Substitutions in a nanobody designed against acyl-coenzyme A thioesterase 13

The target was acyl-coenzyme A thioesterase 13 from Thoracicalcarea, possibly a single domain of it, and the binder was a nanobody (VHH) of 119 residues. Target and binder were modeled together, so all structures and binding outcomes here are predictions, not measurements.

Target sequence: MLSIFGRLSLMAMRPSTIATRLYSGHDQHVFSMVQQILKTATTTTGFDRMASNMEVVSVEPGKVRVQFKVEEEHLNGHGTLHGGYTSFLTDLISTLALMTTGNGNPGVSTDLSVAYMRSAKLNEIITIDADTLKTGKLLTFSTVDFRNEAGKLIAQGKHTKFVGGGASS

Starting nanobody: QVQLQESGGGLVQAGGSLRLSCAASGSTLSDYSLGWYRQAPGKLRELVAAIGVNGKAFYADSVKGRFTISRDNAKNTVYLQMNSLKAEDTAVYYCNAVRFSDYGYEFYWGQGTQVTVSS

This is the structural model for those sequences.
């Protein structure tokens, strides 16, 4: 039995004709921005549509929590969550978390790795926590934790991005 | 700085259509992700539709098949075509523009336009 605490609805944002603030962890504009980017990036005919069932749960500076239900299209040939999909999510969700920090530079990946610890099955709800651990002048370092409904770690991703040269993509 | 101005709201009978427009001044919208949100009295503002820089669109489940978001970068404008309107679509509609810059994220909101659907 899964107990999912209520989804965060988009917060009531009062109209503002000026968006001048660099955000903090309590800025509801940042939550809406992450949600908007995730939804537009995954509403596509290409591969990224695989994450179209992803829901943003919370956003803080450098940190993004999302959730998804494992569906048939996410499974490998053994009927468990595909490791390649977990690698893709490590890239996507850590990049969203990085975009909530400092200058918002998404950077360019230089290293991406995933340690796989437990399998996940069809219909399981997976919680993903991306955390930007360090933003240096040239490199950023992130972790992405994948947890099942029991709170057990099923995989952990690590992502290093180059940001020193004005990254594209 | 971007200023956003919505237009096209009003009173419409259930089953009718409206087209909302949001025109920008002060900068071009071409590198912004654009969205339409709505807020009914006593409720939180919710994302209705969004369109990325690459033209890919997202829709809330409650409006899929009825609403269409589009962008015209040459006119610096984003649109929301709303068909088959229902009473539950009554709300103030806000457009939004978002991008990443050297100084962090930029958010811009319009002032809102009222849409009222009578049954």
């Amino acid at each position: 039995m899964l107990s999912i605490f209520g989804r965060l609805s988009l917060m009531a944002m009062r109209p503002s004709t000026i968006a001048t603030r660099l955000y903090s962890g309590h800025d509801q504009h940042v939550f809406s921005m992450v949600q908007q980017i995730l939804k537009t990036a995954t509403t596509t005919t290409g591969f990224d549509r695989m994450a179209s069932n992803m829901e943003v749960v919370s956003v803080e500076p450098g940190k993004v929590r999302v959730q998804f239900k494992v569906e048939e299209e996410h499974l490998n040939g053994h009927g468990t969550l595909h490791g390649g999909y977990t690698s893709f999510l490590t890239d996507l969700i850590s990049t969203l978390a990085l975009m909530t920090t400092g200058n918002g530079n998404p950077g360019v990946s230089t290293d991406l790795s995933v340690a796989y610890m437990r399998s996940a099955k069809l219909n399981e709800i997976i919680t993903i926590d991306a955390d930007t651990l360090k933003t240096g002048k040239l490199l950023t370092f992130s972790t992405v934790d994948f947890r099942n409904e029991a709170g057990k770690l099923i995989a952990q991703g690590k992502h290093t991005k180059f940001v020193g040269g004005g990254a594209s993509s | 700085q971007v200023q956003l101005q919505e237009s096209g709201g009003g009173l419409v009978q259930a089953g009718g259509s409206l087209r909302l427009s949001c025109a920008a001044s002060g900068s071009t919208l071409s590198d912004y992700s654009l969205g339409w949100y709505r807020q009914a009295p006593g409720k939180l503002r919710e994302l209705v539709a969004a369109i990325g820089v690459n033209g890919k669109a997202f829709y809330a489940d409650s409006v899929k098949g009825r609403f269409t978001i589009s962008r015209d970068n040459a006119k610096n404008t984003v649109y929301l075509q709303m068909n088959s309107l229902k009473a539950e679509d009554t709300a103030v509609y806000y457009c939004n523009a978002v991008r990443f810059s050297d100084y962090g994220y930029e958010f811009y909101w319009g002032q809102g336009t009222q849409v009222t659907v009578s049954s």

The site on the target comprised a helical stretch (Q28, H29, V30, S32, M33, Q35, Q36, I37, K39 and T40), the helical residue M99, and loop residues T43 to T45, N103 to P106, G165, G166 and S168. Numbering runs sequentially along each chain and follows no antibody scheme. A script chose the substitutions, all in the binder, and each variant was built on and compared with the best design so far. The starting design had no reliable pose on the target.

The first variant, G52T in CDR2, was expected to hurt binding. Threonine put a branched side chain where there had been none, but neither version could be placed confidently, so contacts offered no explanation.

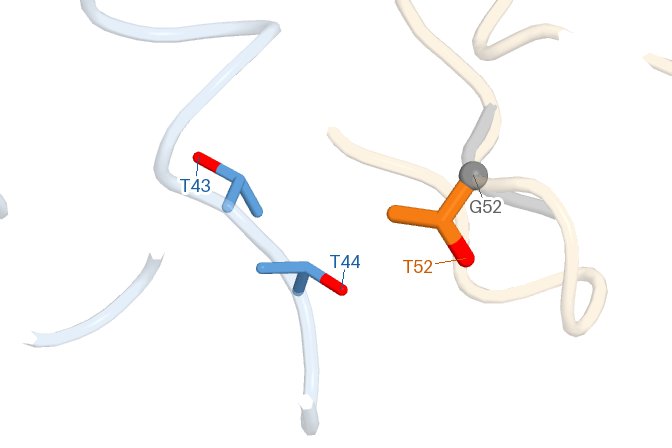
G52T near target T43 and T44, with the old binder laid onto the new pose, the old residue in gray, the new one in orange and target residues in blue. Each close-up shows one of several predicted models, with close polar atoms joined by dashes; only those that persist from model to model count as bonds in the text.

S33R, in CDR1, was also expected to hurt. A small hydroxyl gave way to a long, positively charged side chain. The pose remained uncertain, and the loss could not be traced to any interaction.

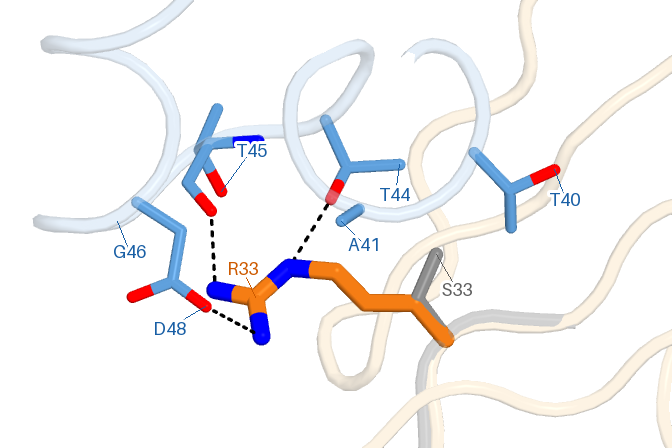
S33R near target T40, T44, T45 and D48, with the old binder laid onto the new pose.

Combining G52R in CDR2 with Y105N in CDR3 was expected to hurt. The pair added a charge to one loop and removed an aromatic ring from another. With no dependable pose, neither could be singled out, and the starting design remained the best so far.

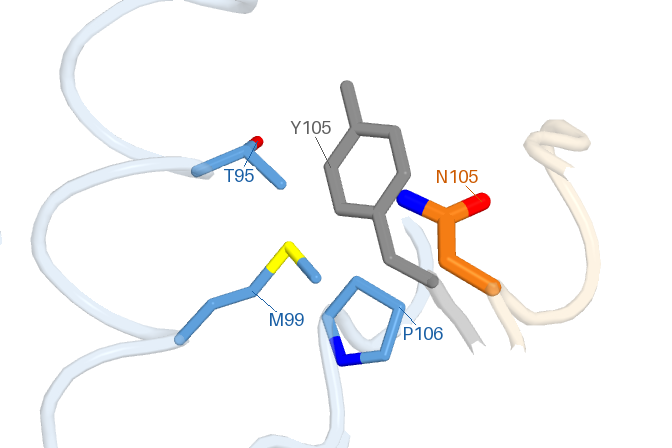
Y105N near target T95, M99 and P106, with the old binder laid onto the new pose.

I51A, in CDR2, was expected to help, and it became the best design so far. The binder now had a credible pose, although A51 itself only grazed target T40. So light a contact did not explain the gain. Position 51 usually points into a nanobody's own fold, so the smaller side chain may have let the loop settle differently.

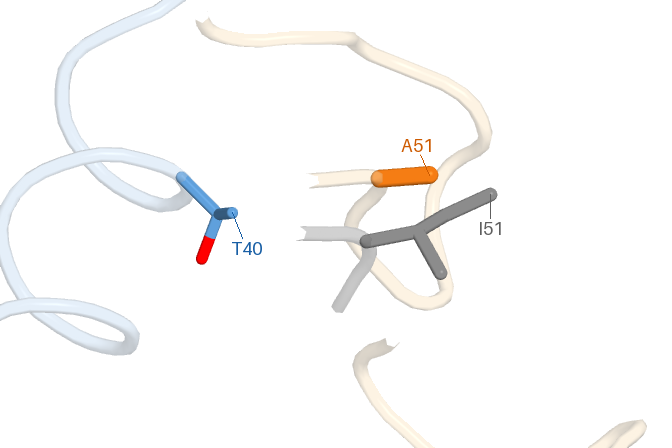
I51A beside target T40.

On the I51A background, Y103G with E106D, both in CDR3, was expected to make little difference. Binder Y103 had just brushed target N103, and glycine brushed target G102 and N103. Neither acidic residue at 106 held a steady contact. The pose shifted, with binder G104 gaining a backbone-to-backbone hydrogen bond to target G102 while binder F107 lost its packing on target M33. These changes may have offset each other, and the pair was not kept.

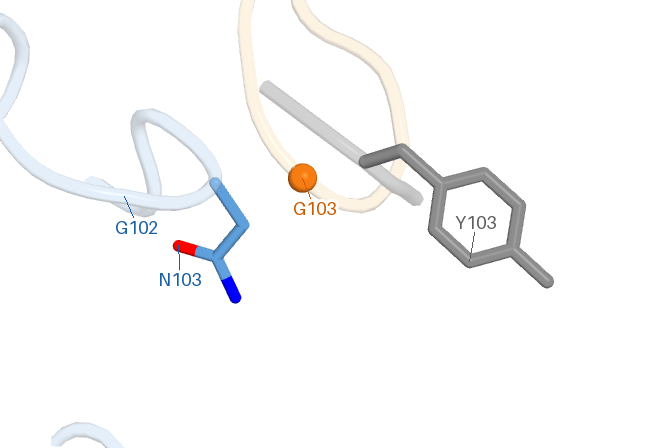
Y103G near target G102 and N103, with the old binder laid onto the new pose.

Y103G alone was likewise expected to be about neutral. The pose shifted again, the glycine backbone formed a hydrogen bond to target N103, and binder Y105 gained packing on target G104. The ring at 103 appeared dispensable, but removing it brought no advantage, so tyrosine stayed.

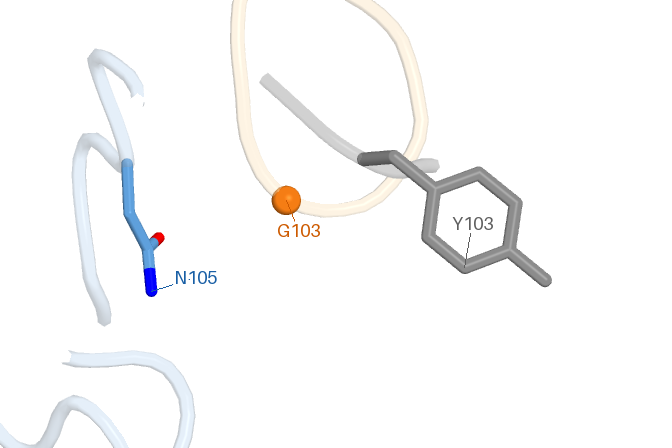
Y103G near target N105, with the old binder laid onto the new pose.

S33T, in CDR1, was expected to hurt greatly. Binder S33 had made two hydrogen bonds to target Q36, one of them involving backbone, and with threonine the pose became unreliable. Threonine retains the hydroxyl and adds only a methyl group, which suggested that this position had very little room or needed a precise hydroxyl orientation.

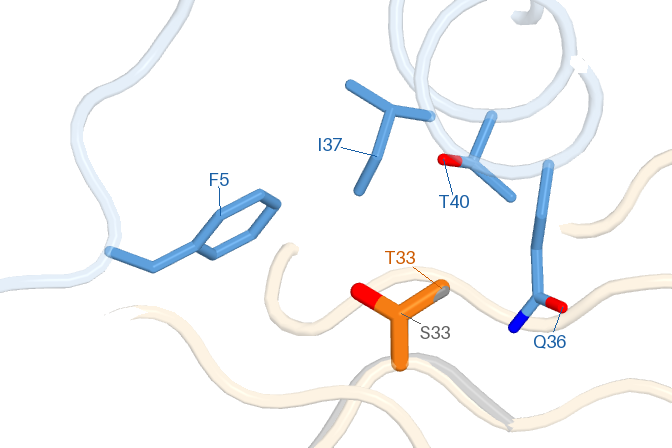
S33T among target F5, Q36, I37 and T40, with the variant laid onto the earlier design's pose.

F58Y in CDR2 together with F100V in CDR3 was expected to help greatly, and both were carried forward. Tyrosine at 58 packed on target K39, as phenylalanine had, a pairing that suits the long hydrocarbon stem of lysine. Binder F100 had lain against target L8, I37, M99 and G104, whereas the smaller valine lay against I37, M99 and P106. The pose shifted, binder N54 gained a hydrogen bond to the backbone of target T43, and binder V98 began packing on target Q36 and I37. A compact side chain at 100 may have allowed closer seating on the helix, but neither substitution was tried alone, so the credit belonged to the pair.

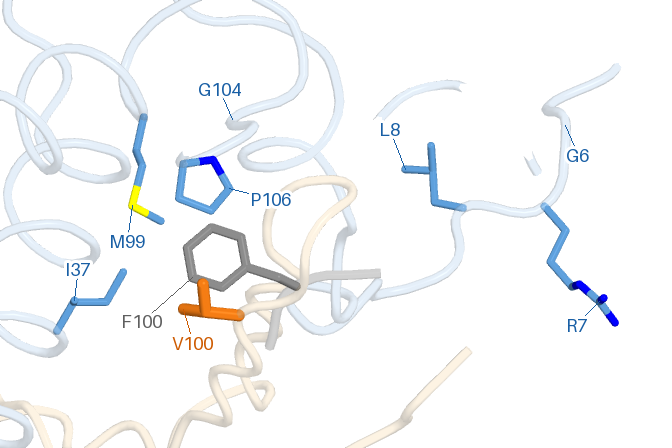
F100V with target L8, I37, M99, G104 and P106 among the surrounding residues.

V98L, in CDR3, was expected to help and joined I51A, F58Y and F100V in the best design so far. Leucine packed on the same target residues as valine, Q36 and I37. Its longer hydrophobic side chain plausibly filled that space better. The predicted gain came even though binder S33 lost its backbone hydrogen bond to target Q36 and binder Y37 stopped packing on that residue.

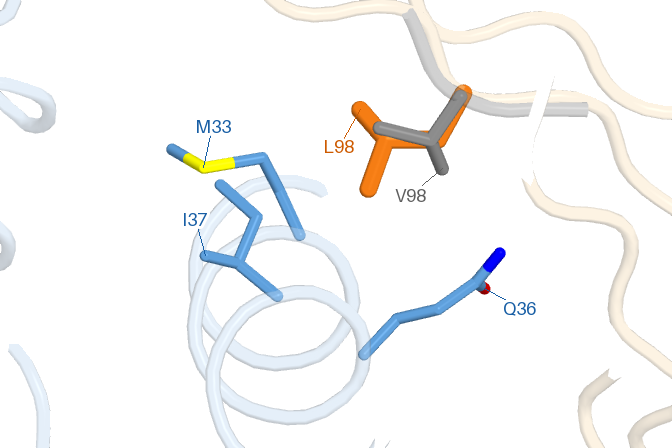
V98L against target M33, Q36 and I37.

Little change was expected from L34G, in CDR1. Leucine and glycine each made only glancing contact with target Q36. Binder A50 gained packing on target Q36 and binder L98 on target M33, yet these additions brought no net benefit, and leucine was retained.

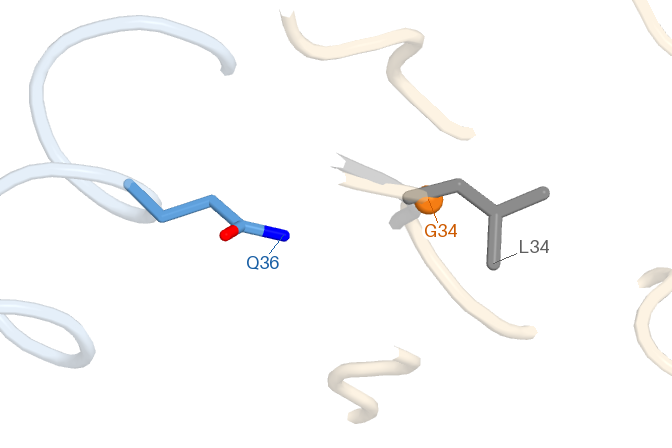
L34G beside target Q36.

N96D with F107W, both in CDR3, was expected to hurt. Aspartate kept the hydrogen bond to target Q36, and tryptophan kept the packing on target H29, S32 and M33. Elsewhere, binder L47 gained packing on target Q36 and binder L98 on target M33. However, binder Y105 left target M99, and binder W109 lost both its hydrogen bond to target H29 and its packing on target S32. The larger ring may have displaced its aromatic neighbors, or the new charge may have been costly in the interface. This variant could not separate the two, and neither was kept.

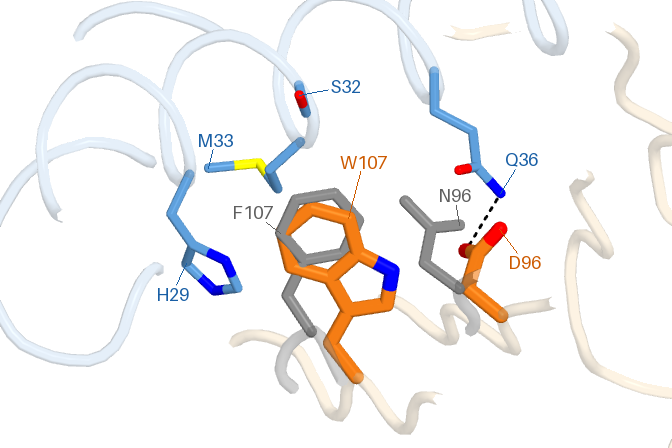
F107W and N96D with target H29, S32, M33 and Q36.

A large loss was expected from G35H in CDR1 combined with D102K in CDR3. Binder G35 had lightly touched target Q36, and binder D102 had skimmed target N105, P106, G166 and S168. The variant had no trustworthy pose. Histidine may have crowded target Q36, though the charge reversal at 102 could also have contributed.

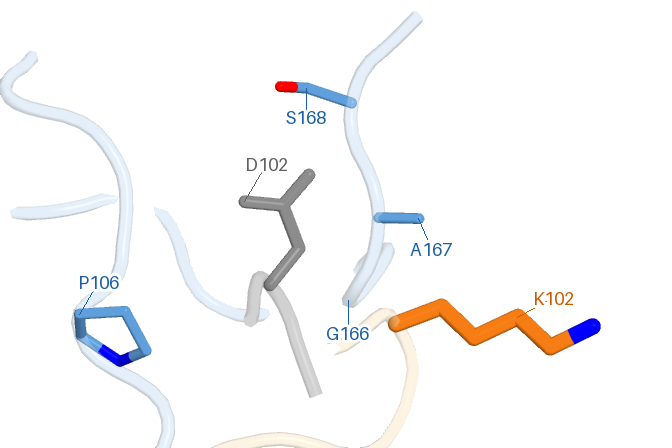
D102K near target P106, G166, A167 and S168, with the variant laid onto the earlier design's pose.

Y103V, in CDR3, was expected to leave binding about the same and was not adopted. Valine preserved the backbone hydrogen bond to target N103 but lost the packing that tyrosine had made on target G166. Together with the glycine variants, this suggested that the side chain at 103 contributed little.

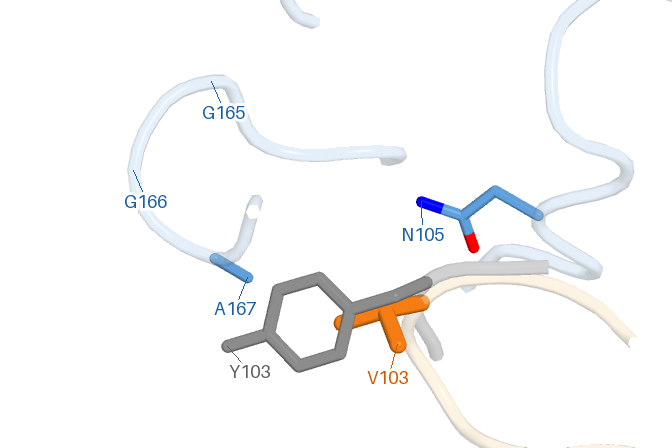
Y103V near target N105, G165, G166 and A167.

N96S, in CDR3, was expected neither to help nor to hurt appreciably. Serine formed a hydrogen bond to target Q36, as asparagine had, and binder S33 regained its backbone hydrogen bond to that residue. Either small, neutral polar side chain seemed able to serve the glutamine's amide. The best design so far kept asparagine.

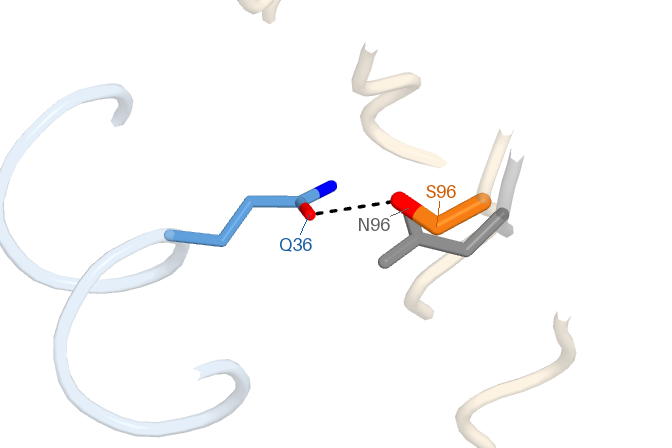
N96S beside target Q36.

S33R, tried this time on the design carrying V98L, was expected to hurt severely. Serine had formed a hydrogen bond to target Q36, while arginine left the binder without a convincing pose. Arginine can also donate hydrogen bonds, so its bulk or charge was the likelier problem. A tight space would account for both this result and the one with threonine.

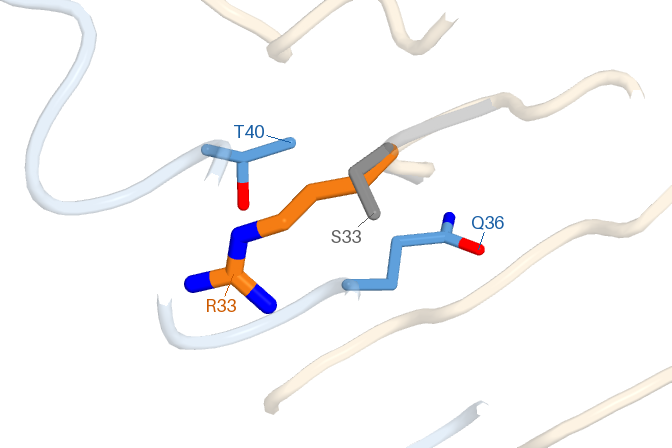
S33R near target Q36 and T40, with the variant laid onto the earlier design's pose.

Y105L, in CDR3, was expected to hurt. Tyrosine had spread across target M33, M99 and G104. Leucine packed only on M33 and added a backbone-to-backbone hydrogen bond with target N103. Binder Y37 also gained packing on target Q36, and binder L98 on target M33. These gains apparently did not replace a broad ring spanning two methionines, whose flexible, sulfur-containing side chains pair well with aromatics. Tyrosine stayed.

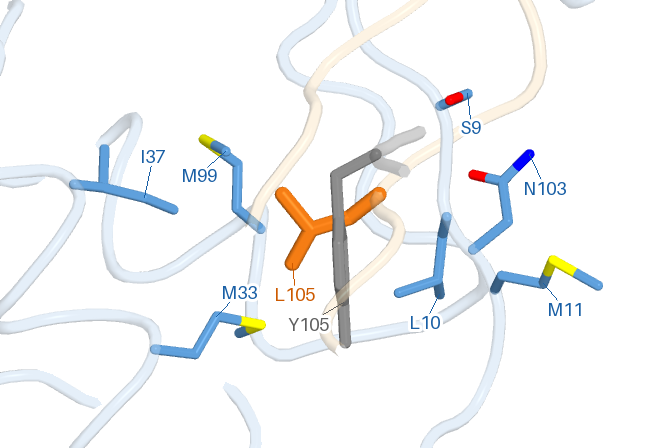
Y105L with target M33, I37, M99 and N103 among the surrounding residues.

N96Y, in CDR3, was expected to hurt greatly. Asparagine had held a hydrogen bond to target Q36, and with tyrosine no reliable pose remained. Since the smaller serine and aspartate had both kept that bond, the ring was probably too large for the space beside the glutamine.

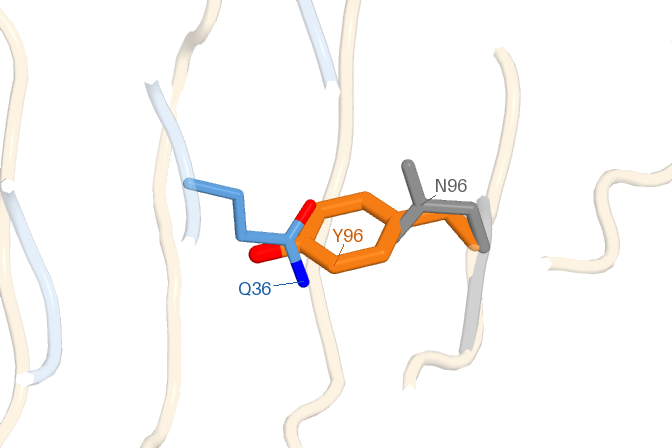
N96Y beside target Q36, with the variant laid onto the earlier design's pose.

Y105W, in CDR3, was expected to leave binding essentially unchanged. Tryptophan retained the packing on target M33, M99 and G104, extended it to target H29, and formed a hydrogen bond to the backbone of target M99. Binder Y103 meanwhile lost its backbone hydrogen bond to target N103. The result fitted a preference for an aromatic ring at 105, with no net reward for a larger one, and tryptophan was not adopted.

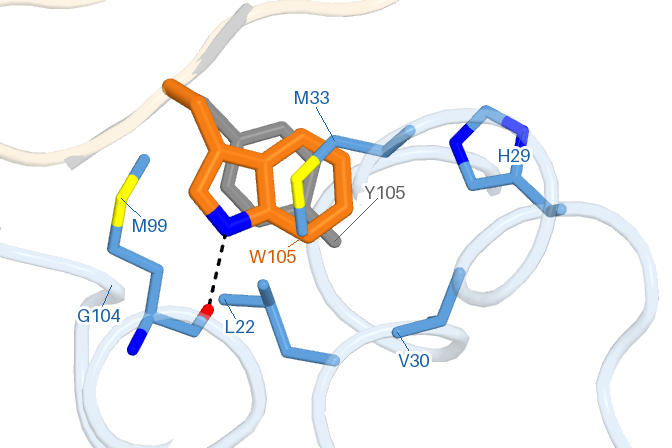
Y105W with target H29, M33, M99 and G104 among the surrounding residues, with the old binder laid onto the new pose.

The best design overall carried I51A, F58Y, V98L and F100V. It was predicted to bind far better than the starting nanobody, and its interface was modeled with confidence.

Final nanobody: QVQLQESGGGLVQAGGSLRLSCAASGSTLSDYSLGWYRQAPGKLRELVAAAGVNGKAYYADSVKGRFTISRDNAKNTVYLQMNSLKAEDTAVYYCNALRVSDYGYEFYWGQGTQVTVSS

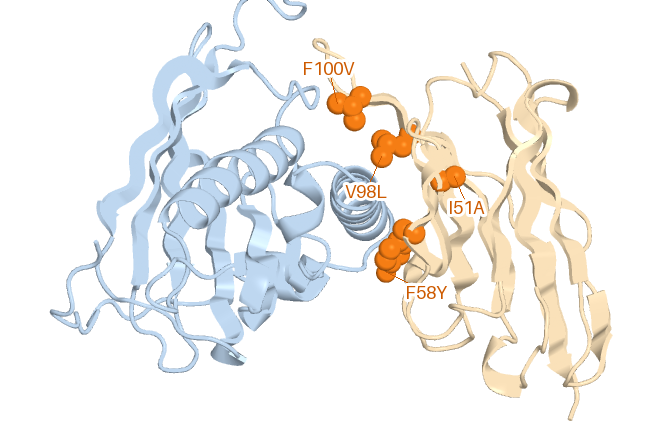
The whole final complex, with the target in pale blue, the binder in pale orange and the side chains that differ from the start as orange spheres.

Taken together, the predictions favored a binder that surrounded target Q36 with hydrogen-bonding partners and covered the neighboring M33, I37 and M99 with hydrophobic side chains. Binder S33, N96 and the framework residue Y37 supplied the bonds to Q36. Serine was preferred at 33, and a small neutral polar residue, asparagine or serine, suited 96. The hydrophobic cover came from leucine at 98, valine at 100 and an aromatic ring, tyrosine or tryptophan, at 105.

Along the target helix, binder F107 lay on H29, S32 and M33, with framework W109 and Y37 adding hydrogen bonds and packing at that end. Farther along, binder L47 packed on target Q35 and K39, Y58 on K39, and N54 and K56 engaged T43. Alanine was favored over isoleucine at binder position 51, probably for an indirect reason, while positions 34 and 103 tolerated smaller residues without benefit.

The predictions chiefly disfavored added bulk near target Q36, as with threonine or arginine at binder position 33 and tyrosine at 96, and they also disfavored leucine in place of the ring at 105. The pairs G35H with D102K and N96D with F107W were best avoided too, although their individual effects remained unresolved. Extra contacts alone did not reliably improve predicted binding, particularly when existing ones were lost in exchange.